The target was an HPr-family phosphocarrier protein from Eubacteriales.

Target sequence: MKEEVNGMSKKEIIVSNVSEEHNNPIAELVQVACRFDSEIILESDNRRINAKSIMGIMAFNPSKGMTVNIEANGEDEQEALVAMEKFLVCE

Starting nanobody, numbered sequentially along the chain: EVQLVESGGGLVQAGGSLRLSCAASGFIRRIEEFDWYRQAPGKQRVVVASIDSDKGEYYSNSVKGRFTISRDNAKNTVYLQMNSLKPEDTAVYYCAAHPDTGRYNHPHYWGQGTQVTVSS

Here is the predicted structure of the unmutated complex.
Amino acid sequence: MKEEVNGMSKKEIIVSNVSEEHNNPIAELVQVACRFDSEIILESDNRRINAKSIMGIMAFNPSKGMTVNIEANGEDEQEALVAMEKFLVCE
Amino acid sequence: EVQLVESGGGLVQAGGSLRLSCAASGFIRRIEEFDWYRQAPGKQRVVVASIDSDKGEYYSNSVKGRFTISRDNAKNTVYLQMNSLKPEDTAVYYCAAHPDTGRYNHPHYWGQGTQVTVSS
Repeated sequence: MKEEVNGMSKKEIIVSNVSEEHNNPIAELVQVACRFDSEIILESDNRRINAKSIMGIMAFNPSKGMTVNIEANGEDEQEALVAMEKFLVCE
Repeated sequence: EVQLVESGGGLVQAGGSLRLSCAASGFIRRIEEFDWYRQAPGKQRVVVASIDSDKGEYYSNSVKGRFTISRDNAKNTVYLQMNSLKPEDTAVYYCAAHPDTGRYNHPHYWGQGTQVTVSS
């Protein structure tokens, strides 16, 4: 049984050219997040948002050069973290 | 626990209209965001439209100008008015919601889906 305190994964990234590399980056990012059961939070400058929220991601507006902390907590947290990072850094 | 119940799907000819409804029930303080997603056969589930508690709206490019999302906060109900329907709109339509938990836990609740079939 996975403990929430011990199961959380975090990573800091710098957002790449998401508006140039993805046709609809807001909706696509949310759709990536929704593939996973884990809770996924994006944080920048004391703003924390649910990565599964379309309106939250719109307000967060991940943009090139923005420093973002990705937090994932759940059974598939490692897979979720990798997928979110890959999308945001355009890899 | 939040439950979402969709209704209003069915068979319609191209150019026709349908109105989907989704009612949320259970222990909720409020719903911050309602979303409509759709999944065509053999395709991944994609967002169609979203609306927040301040009635800000989002539409995918494929439905903008044809679909209108709205909500009734007193009834915890979201609607999707679908006009000028095309065969490409054929899919199972899912309602999703984000309740305001006031914590880092932001669960994304899903309905069971309603079939929309648009024939040419």

All structures and binding effects described here were inferred by computation, and none was observed experimentally.

The first trial made the replacement T101→S in the binder's CDR3. Once it was introduced, the nanobody was predicted to bind neither more tightly nor more weakly. Neither threonine nor serine held a lasting contact with the target, so the lost methyl group probably had little to do there. Binder Y104 picked up a contact with target I41, but the starting design remained the baseline.

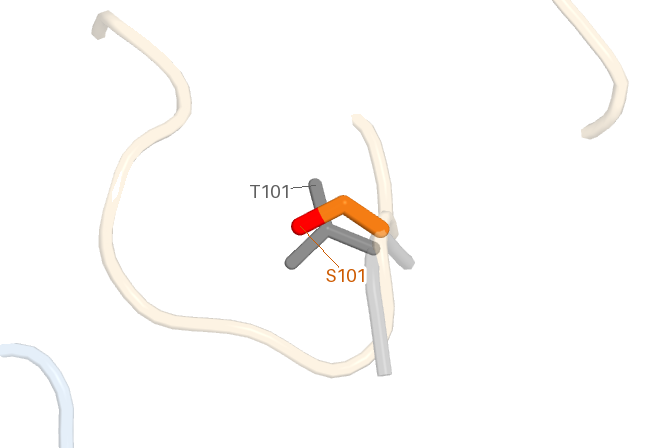
T101→S, with the old side chain gray and the new one orange; target residues, blue in the close-ups, are too distant to appear here. Only one of the repeated predictions is pictured each time, with dashes for its possible hydrogen bonds; the discussion ignores those that don't recur across predictions.

The bottom line on S50→I, in CDR2, was far poorer predicted binding. The serine had rested against target I54, and with isoleucine the complex could no longer be placed reliably. A hydrophobic partner for I54 sounds attractive, but there may have been no room for a larger, branched side chain.

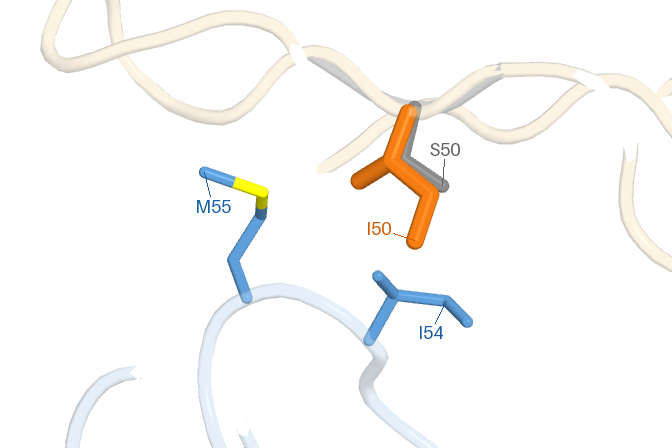
S50→I laid onto the baseline pose, beside target I54 and M55.

It seemed that N105→Y, when placed in the baseline's CDR3, was inconsequential for predicted binding. The asparagine had touched target E39, while the tyrosine spread further over the strand surface to I41 and N50. Binder H98 also gained a hydrogen bond to target N50. The extra contacts brought no evident benefit, and the replacement was not kept.

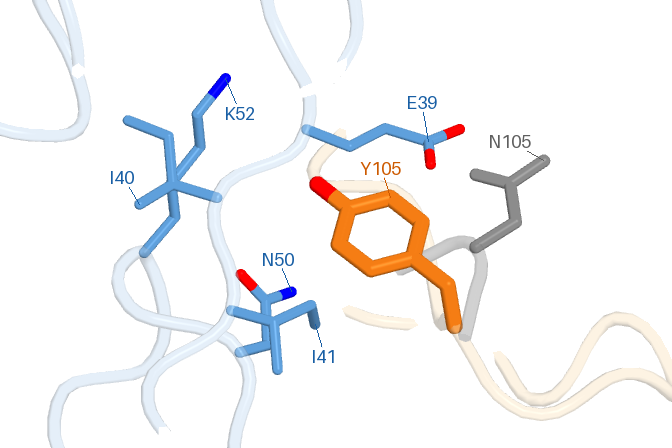
N105→Y with target E39, I40, I41, N50 and K52.

Once H108→K was introduced in CDR3, computed binding stayed about where it had been. The histidine had lain against target K52, whereas the lysine hydrogen-bonded to that residue's backbone and reached target C34. Meanwhile, binder V46 lost touch with target Q31. Gains and losses may have cancelled, and the baseline stood.

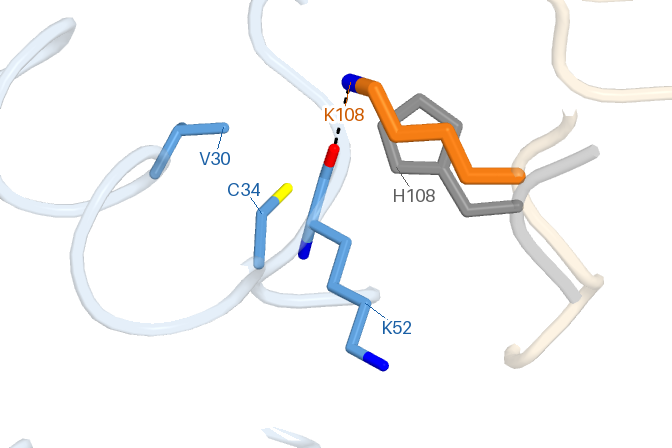
H108→K with target V30, C34 and K52.

For Y58→L in CDR2, the upshot was much poorer modelled binding. The tyrosine had hydrogen-bonded to target N24 and covered a hydrophobic patch formed by the target's helical residues A27, I54 and M58. The leucine variant found no convincing binding mode, which suggested that hydrophobicity alone was not enough here.

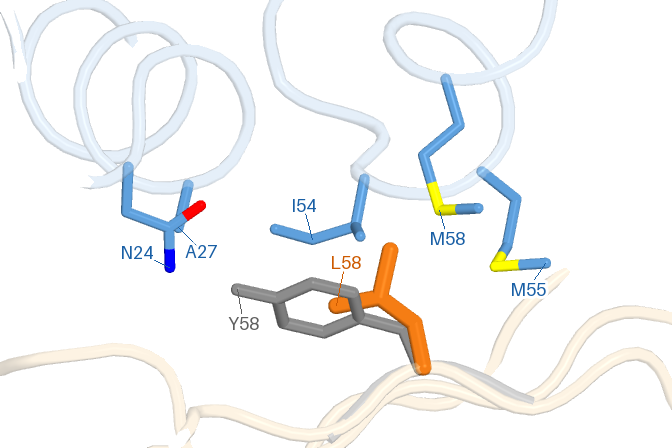
Y58→L laid onto the baseline pose, with target N24, A27, I54, M55 and M58.

Placed in the baseline, the CDR2 replacement D52→L appeared strongly unfavorable to predicted binding. The aspartate had sat against target M55, and with leucine the arrangement of the complex became uncertain. Leucine ordinarily suits a methionine neighbor, so its bulk or the loss of polarity may have been the trouble.

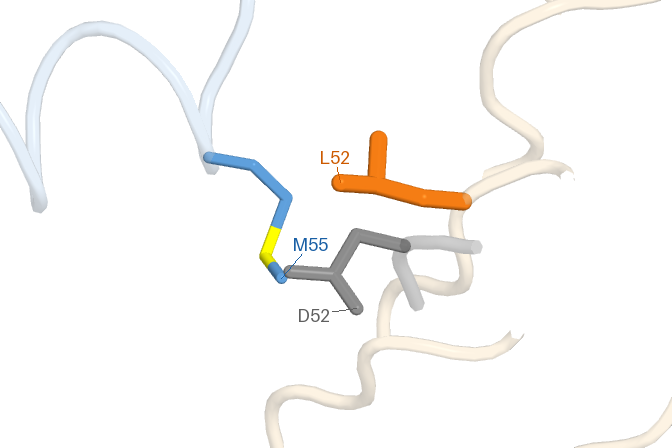
D52→L beside target M55.

With S50→F introduced, the nanobody became a far weaker binder in the prediction. Where serine had fitted against target I54, phenylalanine gave no dependable complex. Taken with the isoleucine result, this pointed to a site too tight for large hydrophobic side chains.

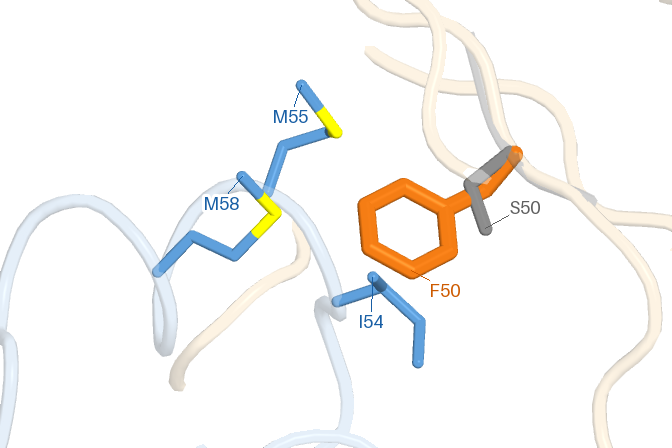
S50→F laid onto the baseline pose, with target I54, M55 and M58.

The bottom line on Y58→F was essentially unaffected predicted binding. Phenylalanine gave up the hydrogen bond to target N24 and the contact with A27 but still covered I54 and M58, and binder D35 came into contact with target I54. The hydroxyl therefore looked dispensable as long as the ring remained. The baseline kept its tyrosine.

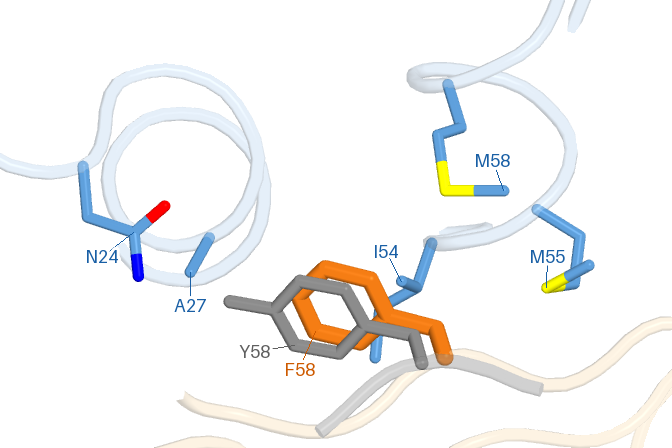
Y58→F with target N24, A27, I54, M55 and M58.

It seemed that Y58→K was very unfavorable to computed binding. The tyrosine's contacts with target N24, A27, I54 and M58 gave way to a complex too uncertain to interpret. Lysine, like leucine, lacks a flat aromatic face, and it would also have brought a charge to a nonpolar patch. The ring was the likeliest requirement.

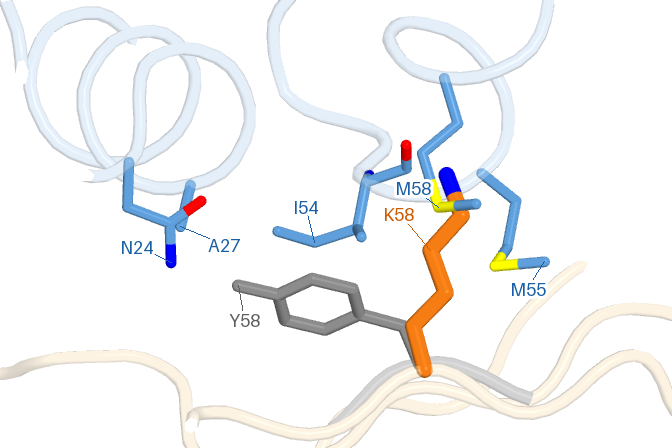
Y58→K laid onto the baseline pose, with target N24, A27, I54, M55 and M58.

Once H98→S was made in CDR3, the nanobody was expected to bind more weakly. The histidine had leaned on the target loop at K52 and S53 and hydrogen-bonded to the K52 backbone. Serine was probably too short to do the same, although the variant could not be positioned well enough to tell.

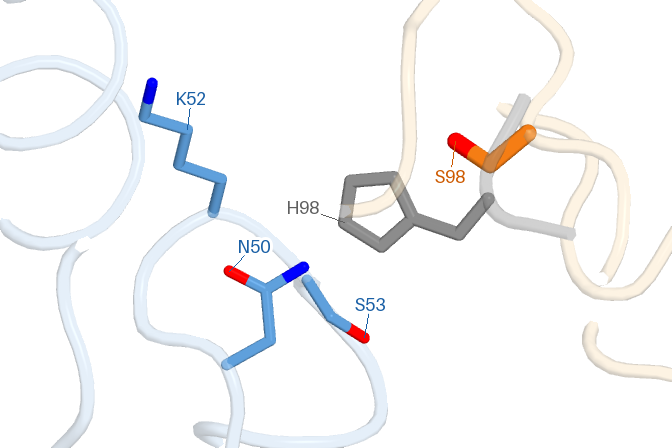
H98→S with target N50, K52 and S53.

For H108→L, the verdict was greatly improved predicted binding, and this variant became the baseline. Leucine lay against target K52, as histidine had, and the new contacts arose elsewhere. Binder Y104 hydrogen-bonded to target R48, binder N105 reached target I41, and the framework's W110 settled on target C34. Leucine may have suited the aliphatic stem of K52 better than the more polar histidine or lysine, letting CDR3 and its neighbors seat more closely.

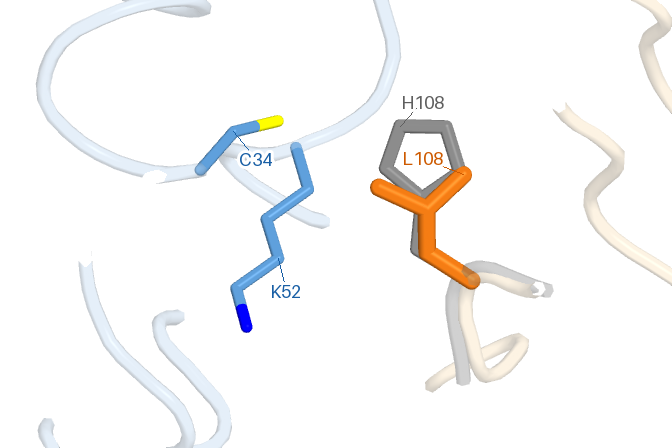
H108→L with target C34 and K52.

Placed in this new baseline, I51→T in CDR2 appeared to make no real difference to modelled binding. Both side chains only grazed target M55, so the change in polarity presumably went largely unfelt at the interface. The isoleucine stayed.

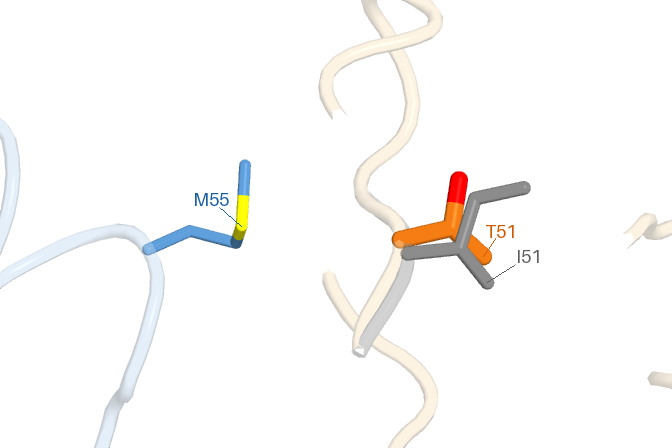
I51→T beside target M55.

Once Y104→P was introduced in CDR3, the nanobody became a tighter binder in the prediction, and the replacement joined L108 in the baseline. The tyrosine had lain against target R48 and hydrogen-bonded to it, whereas proline merely brushed target E39. Next door, however, the backbone of binder N105 gained a hydrogen bond to target N50. Proline restricts the main chain, and it may have held the loop in a shape worth more than the lost side-chain contacts.

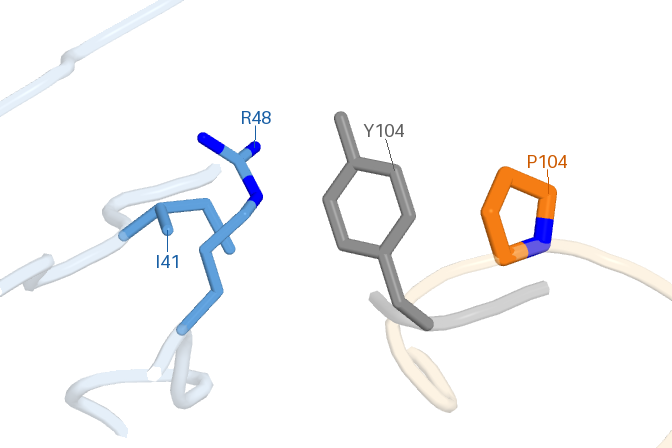
Y104→P with target I41 and R48.

The bottom line on E33→D, in CDR1, was far poorer computed binding. The glutamate had touched target S53 and M55, hydrogen-bonding to S53 and to the backbone of I54 and M55. Those backbone amides lie at the start of a helix, a natural site for a carboxylate. Aspartate kept the charge but yielded no trustworthy complex, probably because being a methylene shorter put the site out of reach.

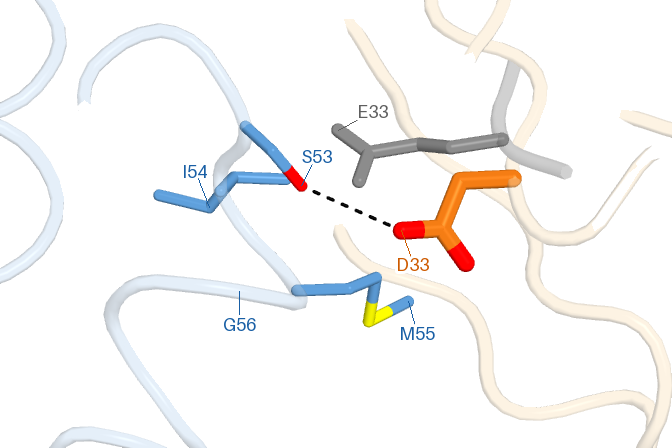
E33→D with target S53, I54, M55 and G56.

It seemed that H106→T, placed in the baseline's CDR3, was unfavorable to predicted binding. Threonine preserved this position's backbone hydrogen bond to target N50, but the one from binder N105 to N50 disappeared. A β-branched side chain may have nudged the neighboring main chain out of line. The histidine was retained.

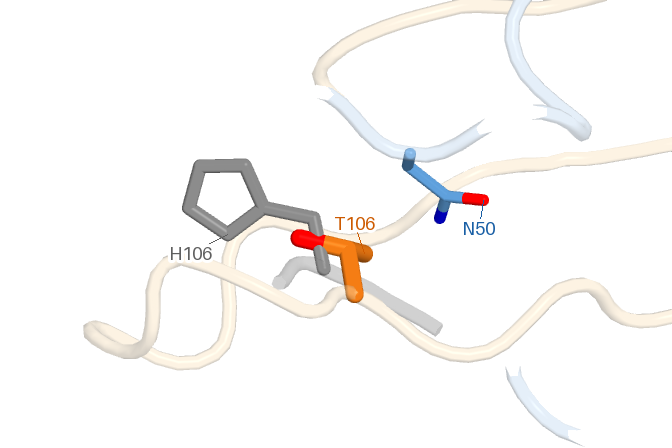
H106→T beside target N50.

With D52→S introduced, modelled binding was neither tighter nor weaker, and the baseline was unchanged. Serine contacted target M55 just as aspartate had. Set beside the earlier leucine result, this suggested that the position needed something small and polar, with the negative charge optional.

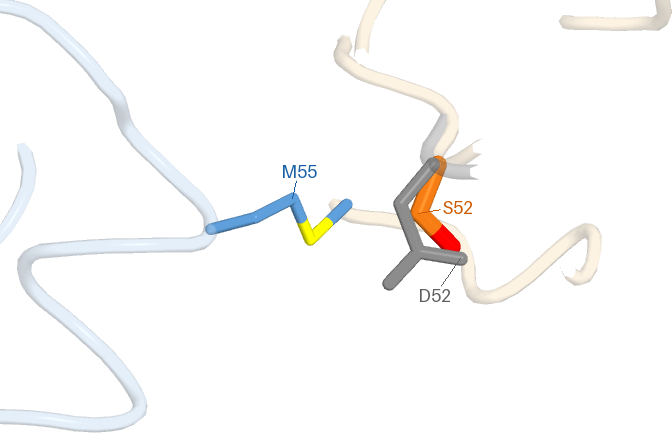
D52→S beside target M55.

The best design overall carried H108→L and Y104→P. It was predicted to bind far better than the starting nanobody, and its interface was modelled with confidence.

Final sequence: EVQLVESGGGLVQAGGSLRLSCAASGFIRRIEEFDWYRQAPGKQRVVVASIDSDKGEYYSNSVKGRFTISRDNAKNTVYLQMNSLKPEDTAVYYCAAHPDTGRPNHPLYWGQGTQVTVSS

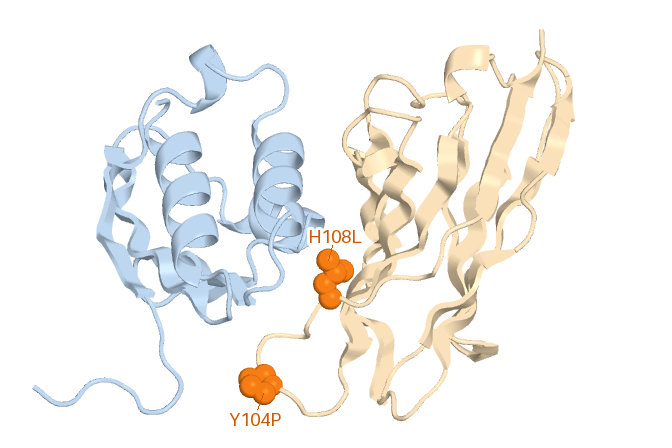
The whole final complex, with the target pale blue, the binder pale orange and the side chains from Y104→P and H108→L as orange spheres.

Taken together, the predictions favored a binder that closely fitted the target's loop and helix from K52 to M58. That meant a full-length glutamate at binder position 33 for the helix backbone, histidine at 98 for the loop, and an aromatic ring at 58 over target I54 and M58. Small polar residues suited binder positions 50 and 52, despite their hydrophobic neighbors. The framework's V46, V47 and W110 added contacts with the target's helices, though they were never varied.

In CDR3, the predictions favored leucine at 108 against target K52, along with proline at 104 and histidine at 106, which apparently helped the backbone of binder residues 105 and 106 hydrogen-bond to target N50. They argued against large hydrophobic side chains at binder positions 50 and 52, shorter ones at 33 and 98, threonine at 106, and loss of the ring at 58.